The target was a polymerase beta nucleotidyltransferase domain-containing protein from Candidatus Woesearchaeota.

Target sequence: MILTKTQLKIMQLITSRITESFSIRQVERELGIDYSLVYRAIKPLIHKYKLLTATEHGRLVLNFREHHNILAYVEYLRRDEFLKKPRNTDLAMCLKAFVNKFKEESFVLVIFGSAVNKNNPRDIDILLIGDNTNKTESSELSLHNTSRDYMLDGKFHIVCISYESVYEMLGKREQRNVMNEVLNKHILIHGAELFYRLLDRGRK

Starting minibinder sequence: MTREELERELRELLLAAGFSRRAVRAAQRRYRRSGVPGDPALSRLLRRLRRSSRSGSRSRVRASLLIYAFLDGVRAALRRRR

Folding the sequences together gives this model.
């Protein structure tokens, strides 16, 4: 599957707000790309690649049921653009060091909340998701310790939850709205394919 | 989730983890000022929950995530005691 430059920009926008629907006019406005070009780019995303679906009113919705590896690639493009910003140099080095330390383990690391789009956030909200709460608590301590080495001491607000807790949150209506706030404002640092598998299994 | 709903859920979780009703009531009073006696990991999570409940709308997401982290911790502590 090879996506065009326009298709990748559309997918980056739509994955940035996973639970939202988009009109073609909205995509045109947010990306600054002509309506006809967006329309032509969207058709294969729906019908050939099945990365999007359309509602009965023509609004675009992310299809996270298929192609988790492609969605993870799109998320990593967004990650790389975020971490390349000069103000995020220490953050990028810190997170790279942490991920390398645990590269043999399966987990999800996601930045959420205001740090995603603020230039100088007071806190950086981090969600760690893993299969064992004892291991995820050790990972939290390790990330705090690593932050001291990269001039980020005191900047992280870290929460670690299990896969089971993610499924519970996705399945309960009240908690699903809370999870939507994470899903609609995030940067996936690590484990994006796993994240989409969790979403596929837990969100009906 | 309201602050009252959060405190109710925390009470129920603490009771399920084996804390007595008297200890839970005492811990709830101390929760507003210090920590919950017992498992240090649970005490740290409870203190974080108390602090996060003070911030505006962003605190609701943090609080809900911390509740689930707390549930995970209680489940792990119960497994260790068995």
């Amino acid at each position: 599957m090879i996506l065009t430059k326009t298709q990748l920009k559309i997918m980056q926008l739509i994955t940035s707000r996973i639970t939202e629907s988009f009109s073609i006019r909205q995509v045109e406005r947010e990306l600054g790309i002509d309506y006809s070009l967006v329309y032509r780019a969207i058709k294969p995303l729906i019908h050939k690649y099945k990365l999007l679906t359309a509602t009965e009113h023509g609004r675009l919705v992310l299809n996270f049921r298929e192609h988790h590896n492609i969605l993870a690639y799109v998320e990593y493009l967004r990650r790389d653009e975020f971490l390349k910003k000069p103000r995020n140099t220490d953050l990028a080095m810190c997170l790279k060091a942490f991920v390398n330390k645990f590269k043999e383990e399966s987990f999800v690391l996601v930045i959420f909340g205001s740090a995603v789009n603020k230039n100088n956030p007071r806190d950086i909200d981090i969600l760690l998701i893993g299969d064992n709460t004892n291991k995820t608590e050790s990972s939290e301590l390790s990330l705090h310790n690593t932050s001291r080495d990269y001039m980020l001491d005191g900047k992280f607000h870290i929460v670690c939850i299990s896969y089971e807790s993610v499924y519970e949150m996705l399945g309960k209506r009240e908690q699903r709205n809370v999870m939507n706030e994470v899903l609609n404002k995030h940067i996936l640092i690590h484990g994006a394919e796993l994240f989409y598998r969790l979403l596929d299994r837990g969100r009906k | 989730m309201t602050r009252e709903e959060l405190e109710r859920e925390l009470r129920e979780l603490l009771l399920a983890a084996g804390f007595s009703r008297r200890a839970v009531r005492a811990a709830q009073r101390r929760y507003r000022r210090s920590g919950v006696p017992g498992d240090p990991a649970l005490s740290r999570l409870l203190r974080r929950l108390r602090r996060s409940s003070r911030s505006g709308s962003r605190s609701r997401v943090r609080a809900s995530l911390l509740i689930y982290a707390f549930l995970d911790g209680v489940r792990a502590a119960l497994r260790r005691r068995r």

Nothing was measured in the laboratory; every structure and outcome here is a computed prediction.

The first design made two changes to the binder, p.Arg3Leu in helix 1 and p.Ala41Tyr in helix 3, and was predicted to bind more tightly. Ala41 had only grazed target Glu137, whereas tyrosine lay against Thr136 and Glu137 and hydrogen-bonded to Glu140. Position 3 had no lasting contact, making tyrosine's longer reach the likelier cause. Although binder Arg75 lost its salt bridge to target Glu168, both changes entered the parent sequence, the best so far.

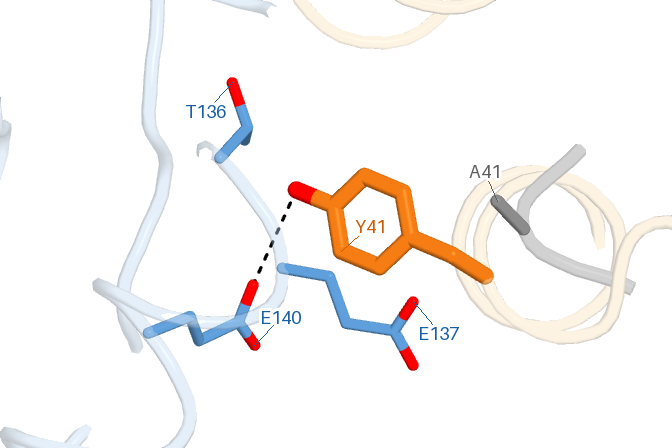
Binder p.Ala41Tyr beside target Thr136, Glu137 and Glu140, with the old side chain gray, the new one orange and target residues blue. Each close-up shows one of several predicted models, with close polar atoms joined by dashes; the description keeps to bonds found in a majority of the models.

With p.Arg54Ala, in helix 3, predicted binding was essentially unchanged. Neither side chain engaged the target, and the return of the bridge from binder Arg75 to target Glu168 brought no clear benefit. The change was not kept.

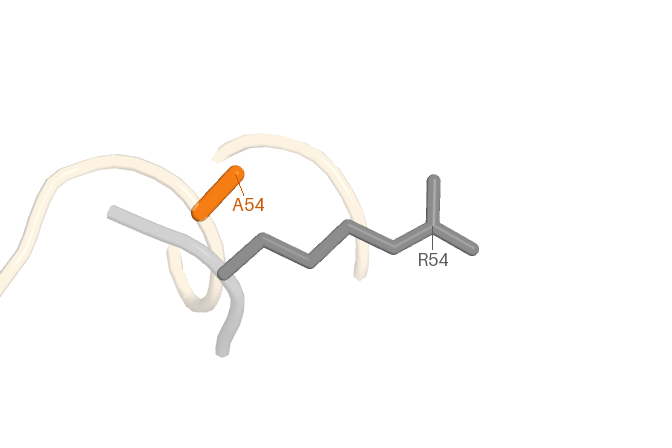
Binder p.Arg54Ala, with no target residue near enough to draw.

Combining p.Arg62Gln, p.Ser64Ala, p.Leu65Ile and p.Asp72Tyr in helix 4 was predicted to destabilize the complex greatly. In the parent, binder Arg62 had paired with target Asp123 and Asp125, while binder Ser64 touched target Val178. Binder Leu65 had rested on target Phe112, Val159 and Met169, and binder Asp72 had hydrogen-bonded to target Ser162 and Ser165. The altered binder could not be placed reliably and was dropped. Charge, shape and hydrogen bonding had changed together, so no single cause could be assigned.

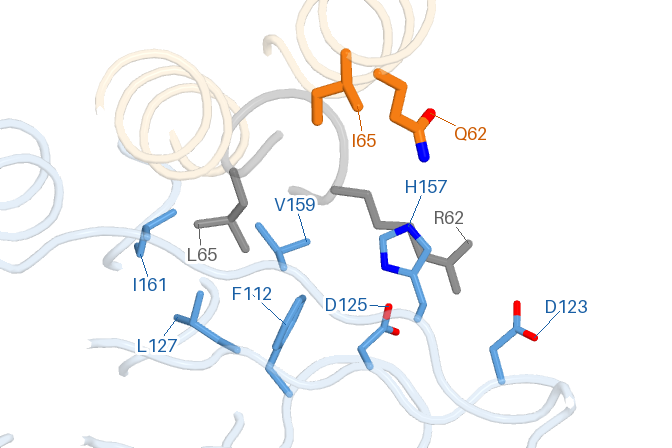
Binder p.Leu65Ile and p.Arg62Gln, laid onto the parent's pose near target Phe112, Asp123, Asp125 and Val159.

A design with p.Ala26Arg in helix 2 and p.Gly73Ile in helix 4 was superior by the score and became the parent sequence. Neither position contacted the target consistently, before or after. Elsewhere, binder Ser64 and Tyr68 gained contact with target Gln175, and binder Arg75 formed a salt bridge with target Glu164. Replacing a flexible glycine may have steadied helix 4, though neither change was tested alone.

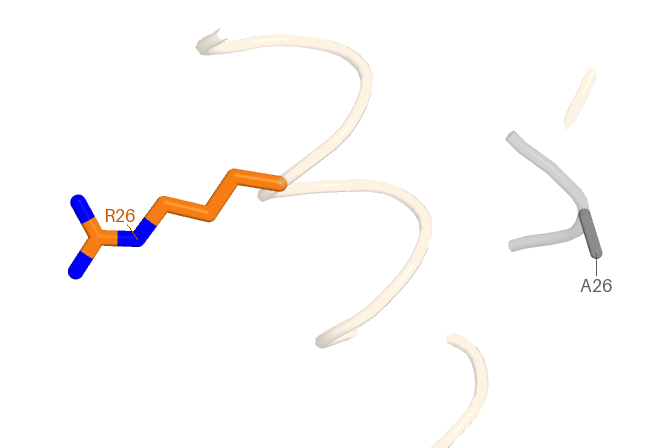
Binder p.Ala26Arg, with the old binder laid onto the new pose and no target residue nearby.

The single change p.Arg48Gln, in helix 3, gave a binder predicted to bind more weakly. Arginine had formed a salt bridge with target Glu140 and a hydrogen bond to the backbone of target Ile158. Glutamine, shorter and uncharged, kept neither, and binder Ser64 also lost its bond to target Gln175. The site appeared to need length and positive charge, and Arg48 stayed.

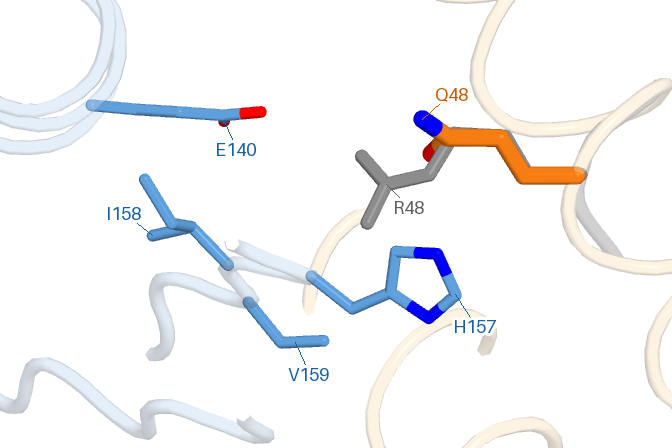
Binder p.Arg48Gln with target Glu140, His157, Ile158 and Val159.

Together, p.Arg60Tyr and p.Ala69Ile in helix 4 were far inferior by the score. Arg60 had held no lasting contact, while Ala69 had brushed target Val159, Cys160 and Ile161. No dependable binding arrangement emerged, and the pair was discarded. Branched isoleucine may have crowded that target strand, although the tyrosine could have contributed.

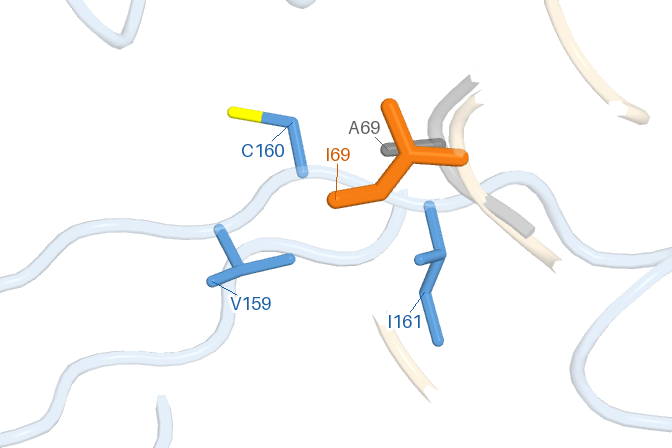
Binder p.Ala69Ile opposite target Val159, Cys160 and Ile161.

Further along helix 4, p.Arg75Phe with p.Ala76Arg was predicted to destabilize the complex. Arg76 hydrogen-bonded to target Thr133 and Asn134, which alanine had scarcely reached. Phe75, however, gave up arginine's salt bridges to target Glu164 and Glu168 and its hydrogen bond to Ser165. Binder Arg79 also lost target Glu164, and binder Ser64 and Tyr68 lost target Gln175. The losses around this acidic patch probably outweighed the new bonds, and neither change was kept.

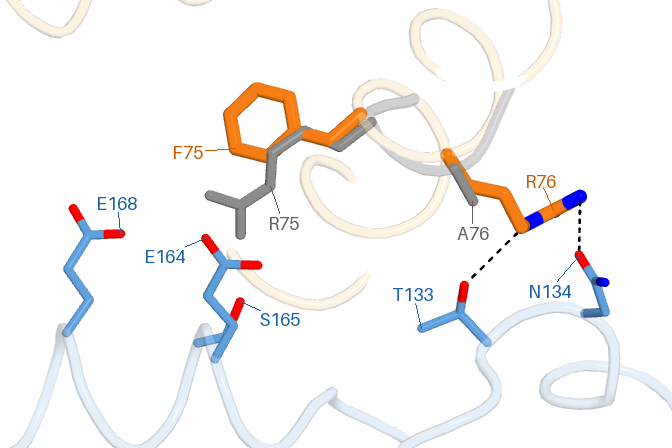
Binder p.Arg75Phe and p.Ala76Arg with target Thr133, Asn134, Glu164, Ser165 and Glu168.

A design carrying only p.Asp72Gly, in helix 4, was predicted to bind much more weakly. Aspartate had touched target Thr133 and hydrogen-bonded to Ser165 and to the side chain and backbone of Ser162. With glycine, the binder's position became uncertain. A carboxylate accepts hydrogen bonds well from hydroxyls and backbone amides, so Asp72 probably served as an anchor; glycine may also have loosened the helix. The parent sequence stood.

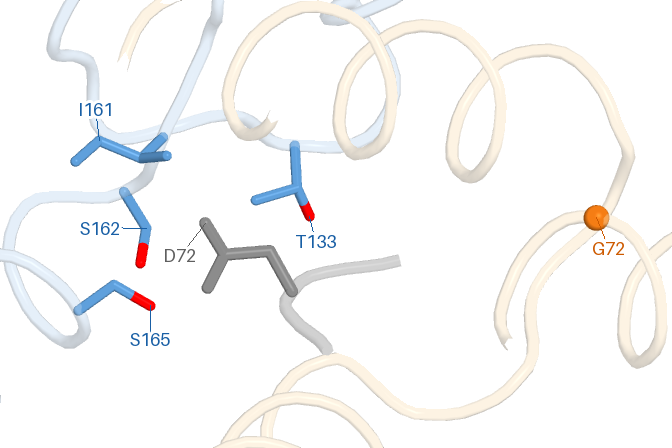
Binder p.Asp72Gly, laid onto the parent's pose beside target Thr133, Ile161, Ser162 and Ser165.

The helix 4 pair p.Leu65Ile and p.Ala69Thr was predicted to destabilize the complex severely. Leu65 had occupied a hydrophobic patch of target Phe112, Leu127, Val159 and Met169, with binder Ala69 close to the same strand as Val159. The design had no trustworthy placement and was set aside. Both replacements branch next to the backbone, which suits helices less well and may have spoiled a close fit.

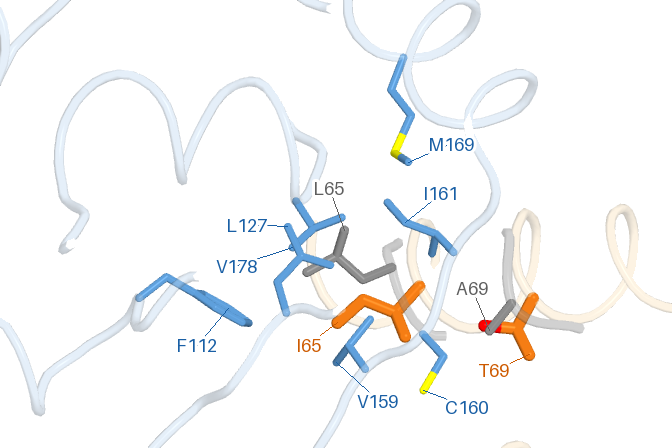
Binder p.Leu65Ile and p.Ala69Thr near target Phe112, Leu127, Val159, Ile161 and Met169.

On its own, p.Ala69Phe was far inferior by the score and was rejected. Alanine's light contact with target Val159, Cys160 and Ile161 gave way to a complex that could not be modelled with confidence. This isolated position 69 and suggested that the helix ran too close to the strand to admit a ring. Limited room would also fit the earlier isoleucine and threonine designs.

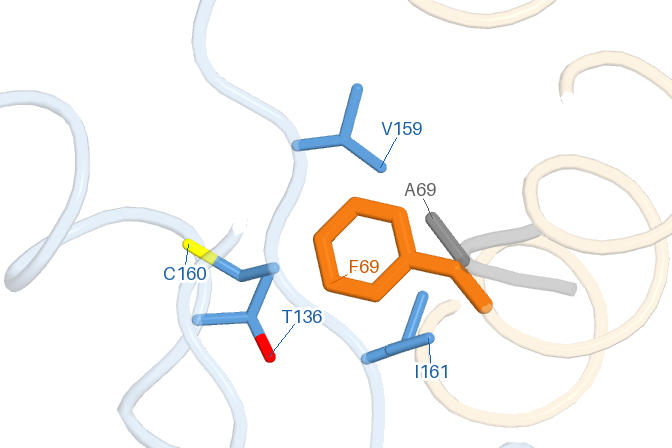
Binder p.Ala69Phe, laid onto the parent's pose with target Thr136, Val159, Cys160 and Ile161.

With p.Arg60Ser and p.Leu66Trp in helix 4, the binder was predicted to bind far more weakly. Position 60 gained a faint contact with target Val178, and tryptophan spread over target His157, Ile158 and Val159, where leucine had met only Val159. Yet binder Arg44, Arg48 and Arg75 lost their respective links to target Glu140, the Ile158 backbone and Glu164. The bulky ring may have shifted the binder at the expense of polar contacts. Both changes were dropped.

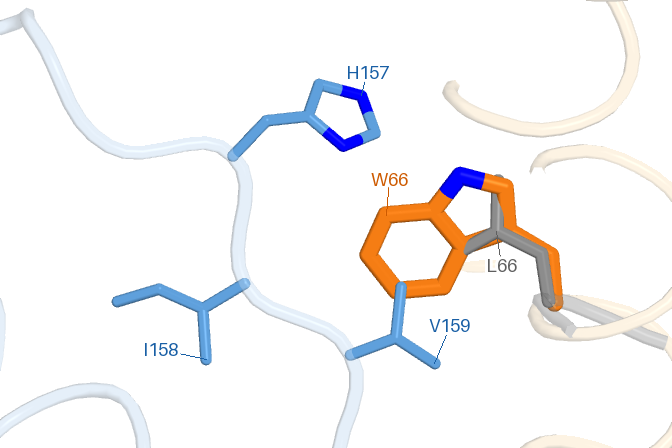
Binder p.Leu66Trp against target His157, Ile158 and Val159.

Pairing p.Ala17Arg in helix 1 with p.Arg48Ala in helix 3 was predicted to destabilize the complex strongly. Position 17, previously out of contact, now skimmed target Glu174 and Gln175, while Ala48 lost arginine's hold on target Glu140 and Ile158. Given the glutamine result, removing Arg48 probably explained at least part of the decline. The parent sequence was retained.

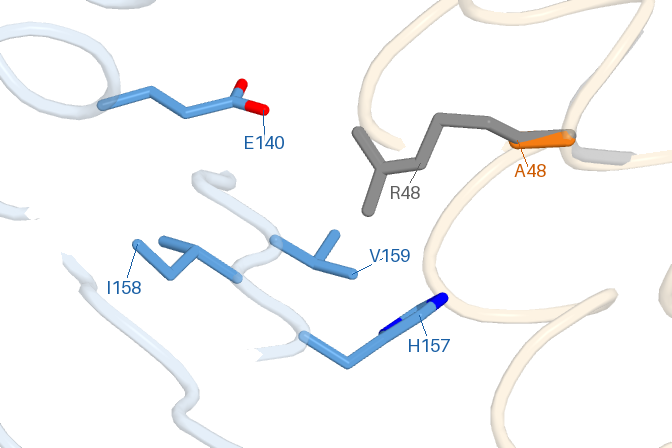
Binder p.Arg48Ala near target Glu140, His157, Ile158 and Val159.

The helix 3 change p.Leu42Ala was predicted to stabilize the complex and was carried forward. Neither residue had a steady target partner. Binder Arg44 switched its salt bridge from target Glu140 to Glu137, and binder Arg75 settled against target Glu164. A smaller side chain may have let helix 3 adjust, but the contacts did not clearly explain the gain.

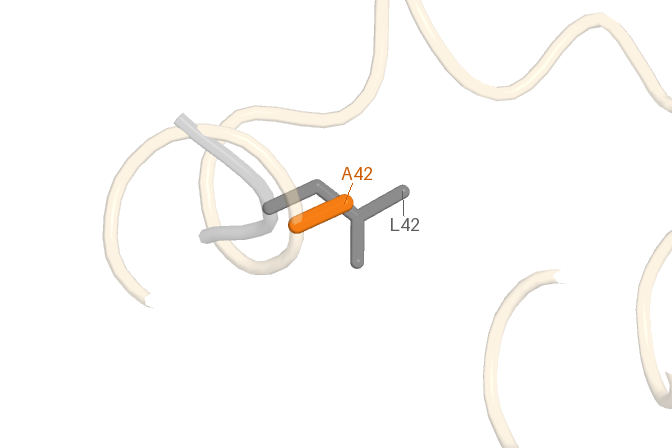
Binder p.Leu42Ala, with no target residue close enough to show.

Applied alone to this parent, p.Leu66Trp was inferior by the score. Tryptophan added target Ile158 to leucine's contact with Val159, but binder Arg48 again lost its hydrogen bond to the Ile158 backbone. The repeated loss suggested that the ring interfered with that bond, costing more than its extra packing returned. Leu66 remained.

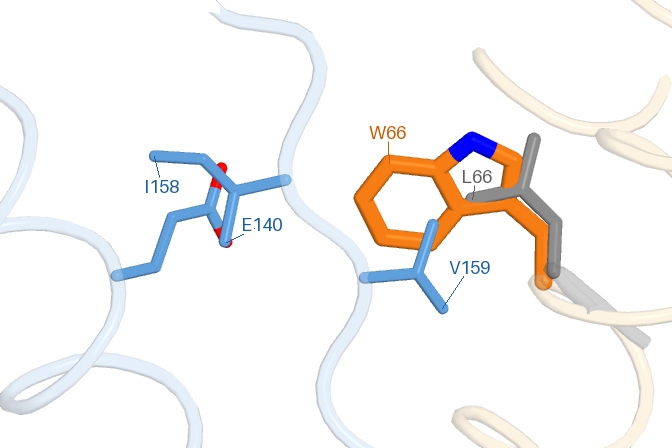
Binder p.Leu66Trp with target Glu140, Ile158 and Val159.

A helix 4 design with p.Arg60Ile, p.Leu65Glu, p.Leu66Met and p.Asp72Ser was predicted to bind much more weakly. In this parent, Arg60 had bonded to the backbone of target Glu174 and touched Val178, the leucines had covered hydrophobic surface, and binder Asp72 had held the target's serines. No reliable complex resulted, and the design was discarded. Putting a charge on the hydrophobic patch and shortening the polar anchor were both plausible causes.

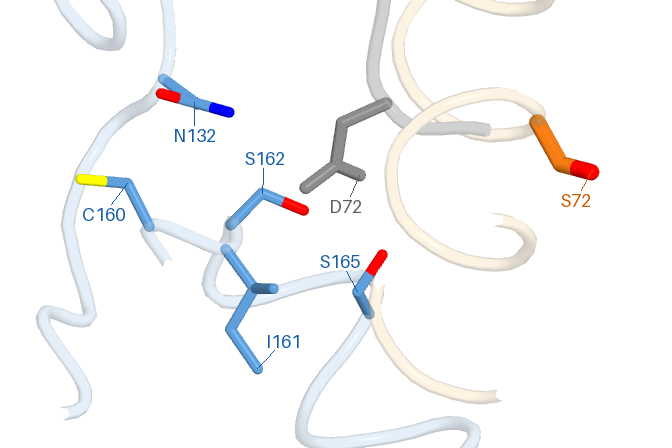
Binder p.Asp72Ser, laid onto the parent's pose near target Asn132, Ser162 and Ser165.

The combination of p.Glu7Ala in helix 1, p.Ser64Gln in helix 4, and p.Pro37Glu and p.Arg82Gln in loops was predicted to bind more tightly, and became the parent sequence. Only position 64 met the target, where glutamine kept the contact with Val178 but lost serine's hydrogen bond to Gln175. Binder Tyr68 also left target Gln175, and binder Arg44 returned from target Glu137 to Glu140. These contacts did not account for the improvement, and no single change could be credited.

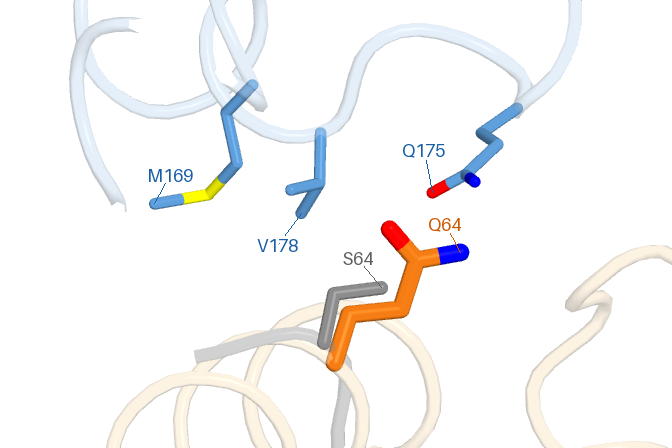
Binder p.Ser64Gln beside target Met169, Gln175 and Val178.

Introducing p.Val61Leu and p.Asp72Leu into helix 4 gave a design far inferior by the score. Val61 had fitted against target Phe112, Val178 and Glu181, and binder Asp72 had bonded to target Ser162 and Ser165. The binder's placement was now doubtful, and neither change was kept. Leucine's side chain cannot hydrogen-bond, so the result agreed with the other replacements of Asp72, while the effect of enlarging position 61 remained unresolved.

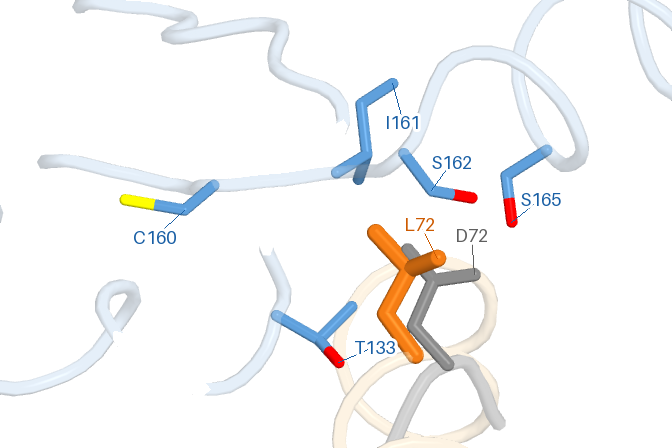
Binder p.Asp72Leu, laid onto the parent's pose with target Thr133, Ser162 and Ser165.

The change p.Gln64Asp, in helix 4, left the score about level. Aspartate preserved the contact with target Val178 and added a salt bridge to Arg176, but binder Arg44 and Arg58 lost theirs to target Glu140 and Asp123, respectively. The gain and losses may have cancelled, and Gln64 stayed.

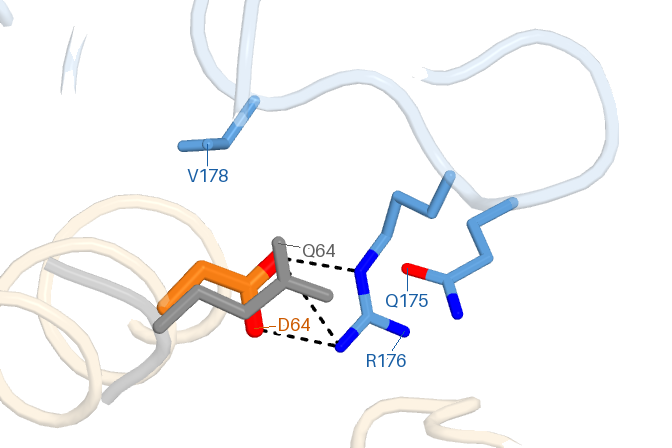
Binder p.Gln64Asp with target Gln175, Arg176 and Val178.

The best design overall carried p.Arg3Leu, p.Glu7Ala, p.Ala26Arg, p.Pro37Glu, p.Ala41Tyr, p.Leu42Ala, p.Ser64Gln, p.Gly73Ile and p.Arg82Gln. It was predicted to bind far more tightly than the starting binder, through a confidently modelled interface.

Final sequence: MTLEELARELRELLLAAGFSRRAVRRAQRRYRRSGVEGDPYASRLLRRLRRSSRSGSRSRVRAQLLIYAFLDIVRAALRRRQ

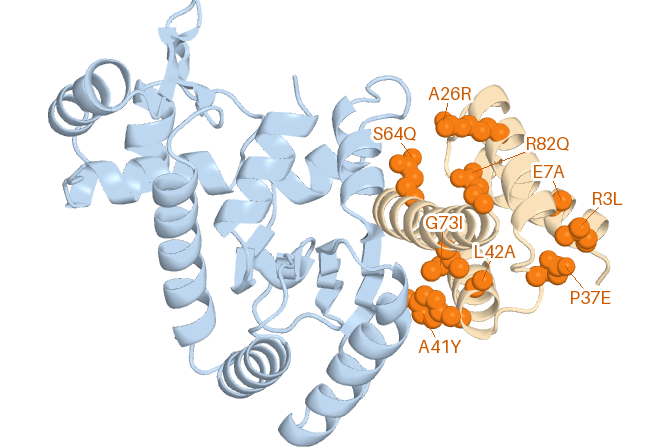
The whole final complex, with the target pale blue, the binder pale orange and side chains that differ from the start as orange spheres.

The predictions favored a binder that laid helix 4 closely against the target, with modest hydrophobic side chains at the center. Binder Val61, Leu65 and Leu66 covered target Phe112, Leu127, Val159, Met169 and Val178, with binder Tyr68 alongside and a small alanine at 69. Of these, only positions 66 and 69 were tested singly, and both disfavored a large aromatic ring.

Around that center, the predictions favored aspartate at binder position 72 for target Ser162 and Ser165, and arginine at binder position 48 for target Glu140 and the Ile158 backbone. Other arginines matched acidic patches: binder Arg58 and Arg62 faced target Asp123 and Asp125, binder Arg44 faced target Glu140, and binder Arg75 and Arg79 faced target Glu164. Binder Tyr41 extended the interface and probably helped, while position 64 tolerated several polar residues.

The changes to avoid were those that removed polar anchors or added bulk against the target strand, even when they created new contacts. Every predicted gain left the central contacting residues in place and came from changes at the edge of the interface or away from it.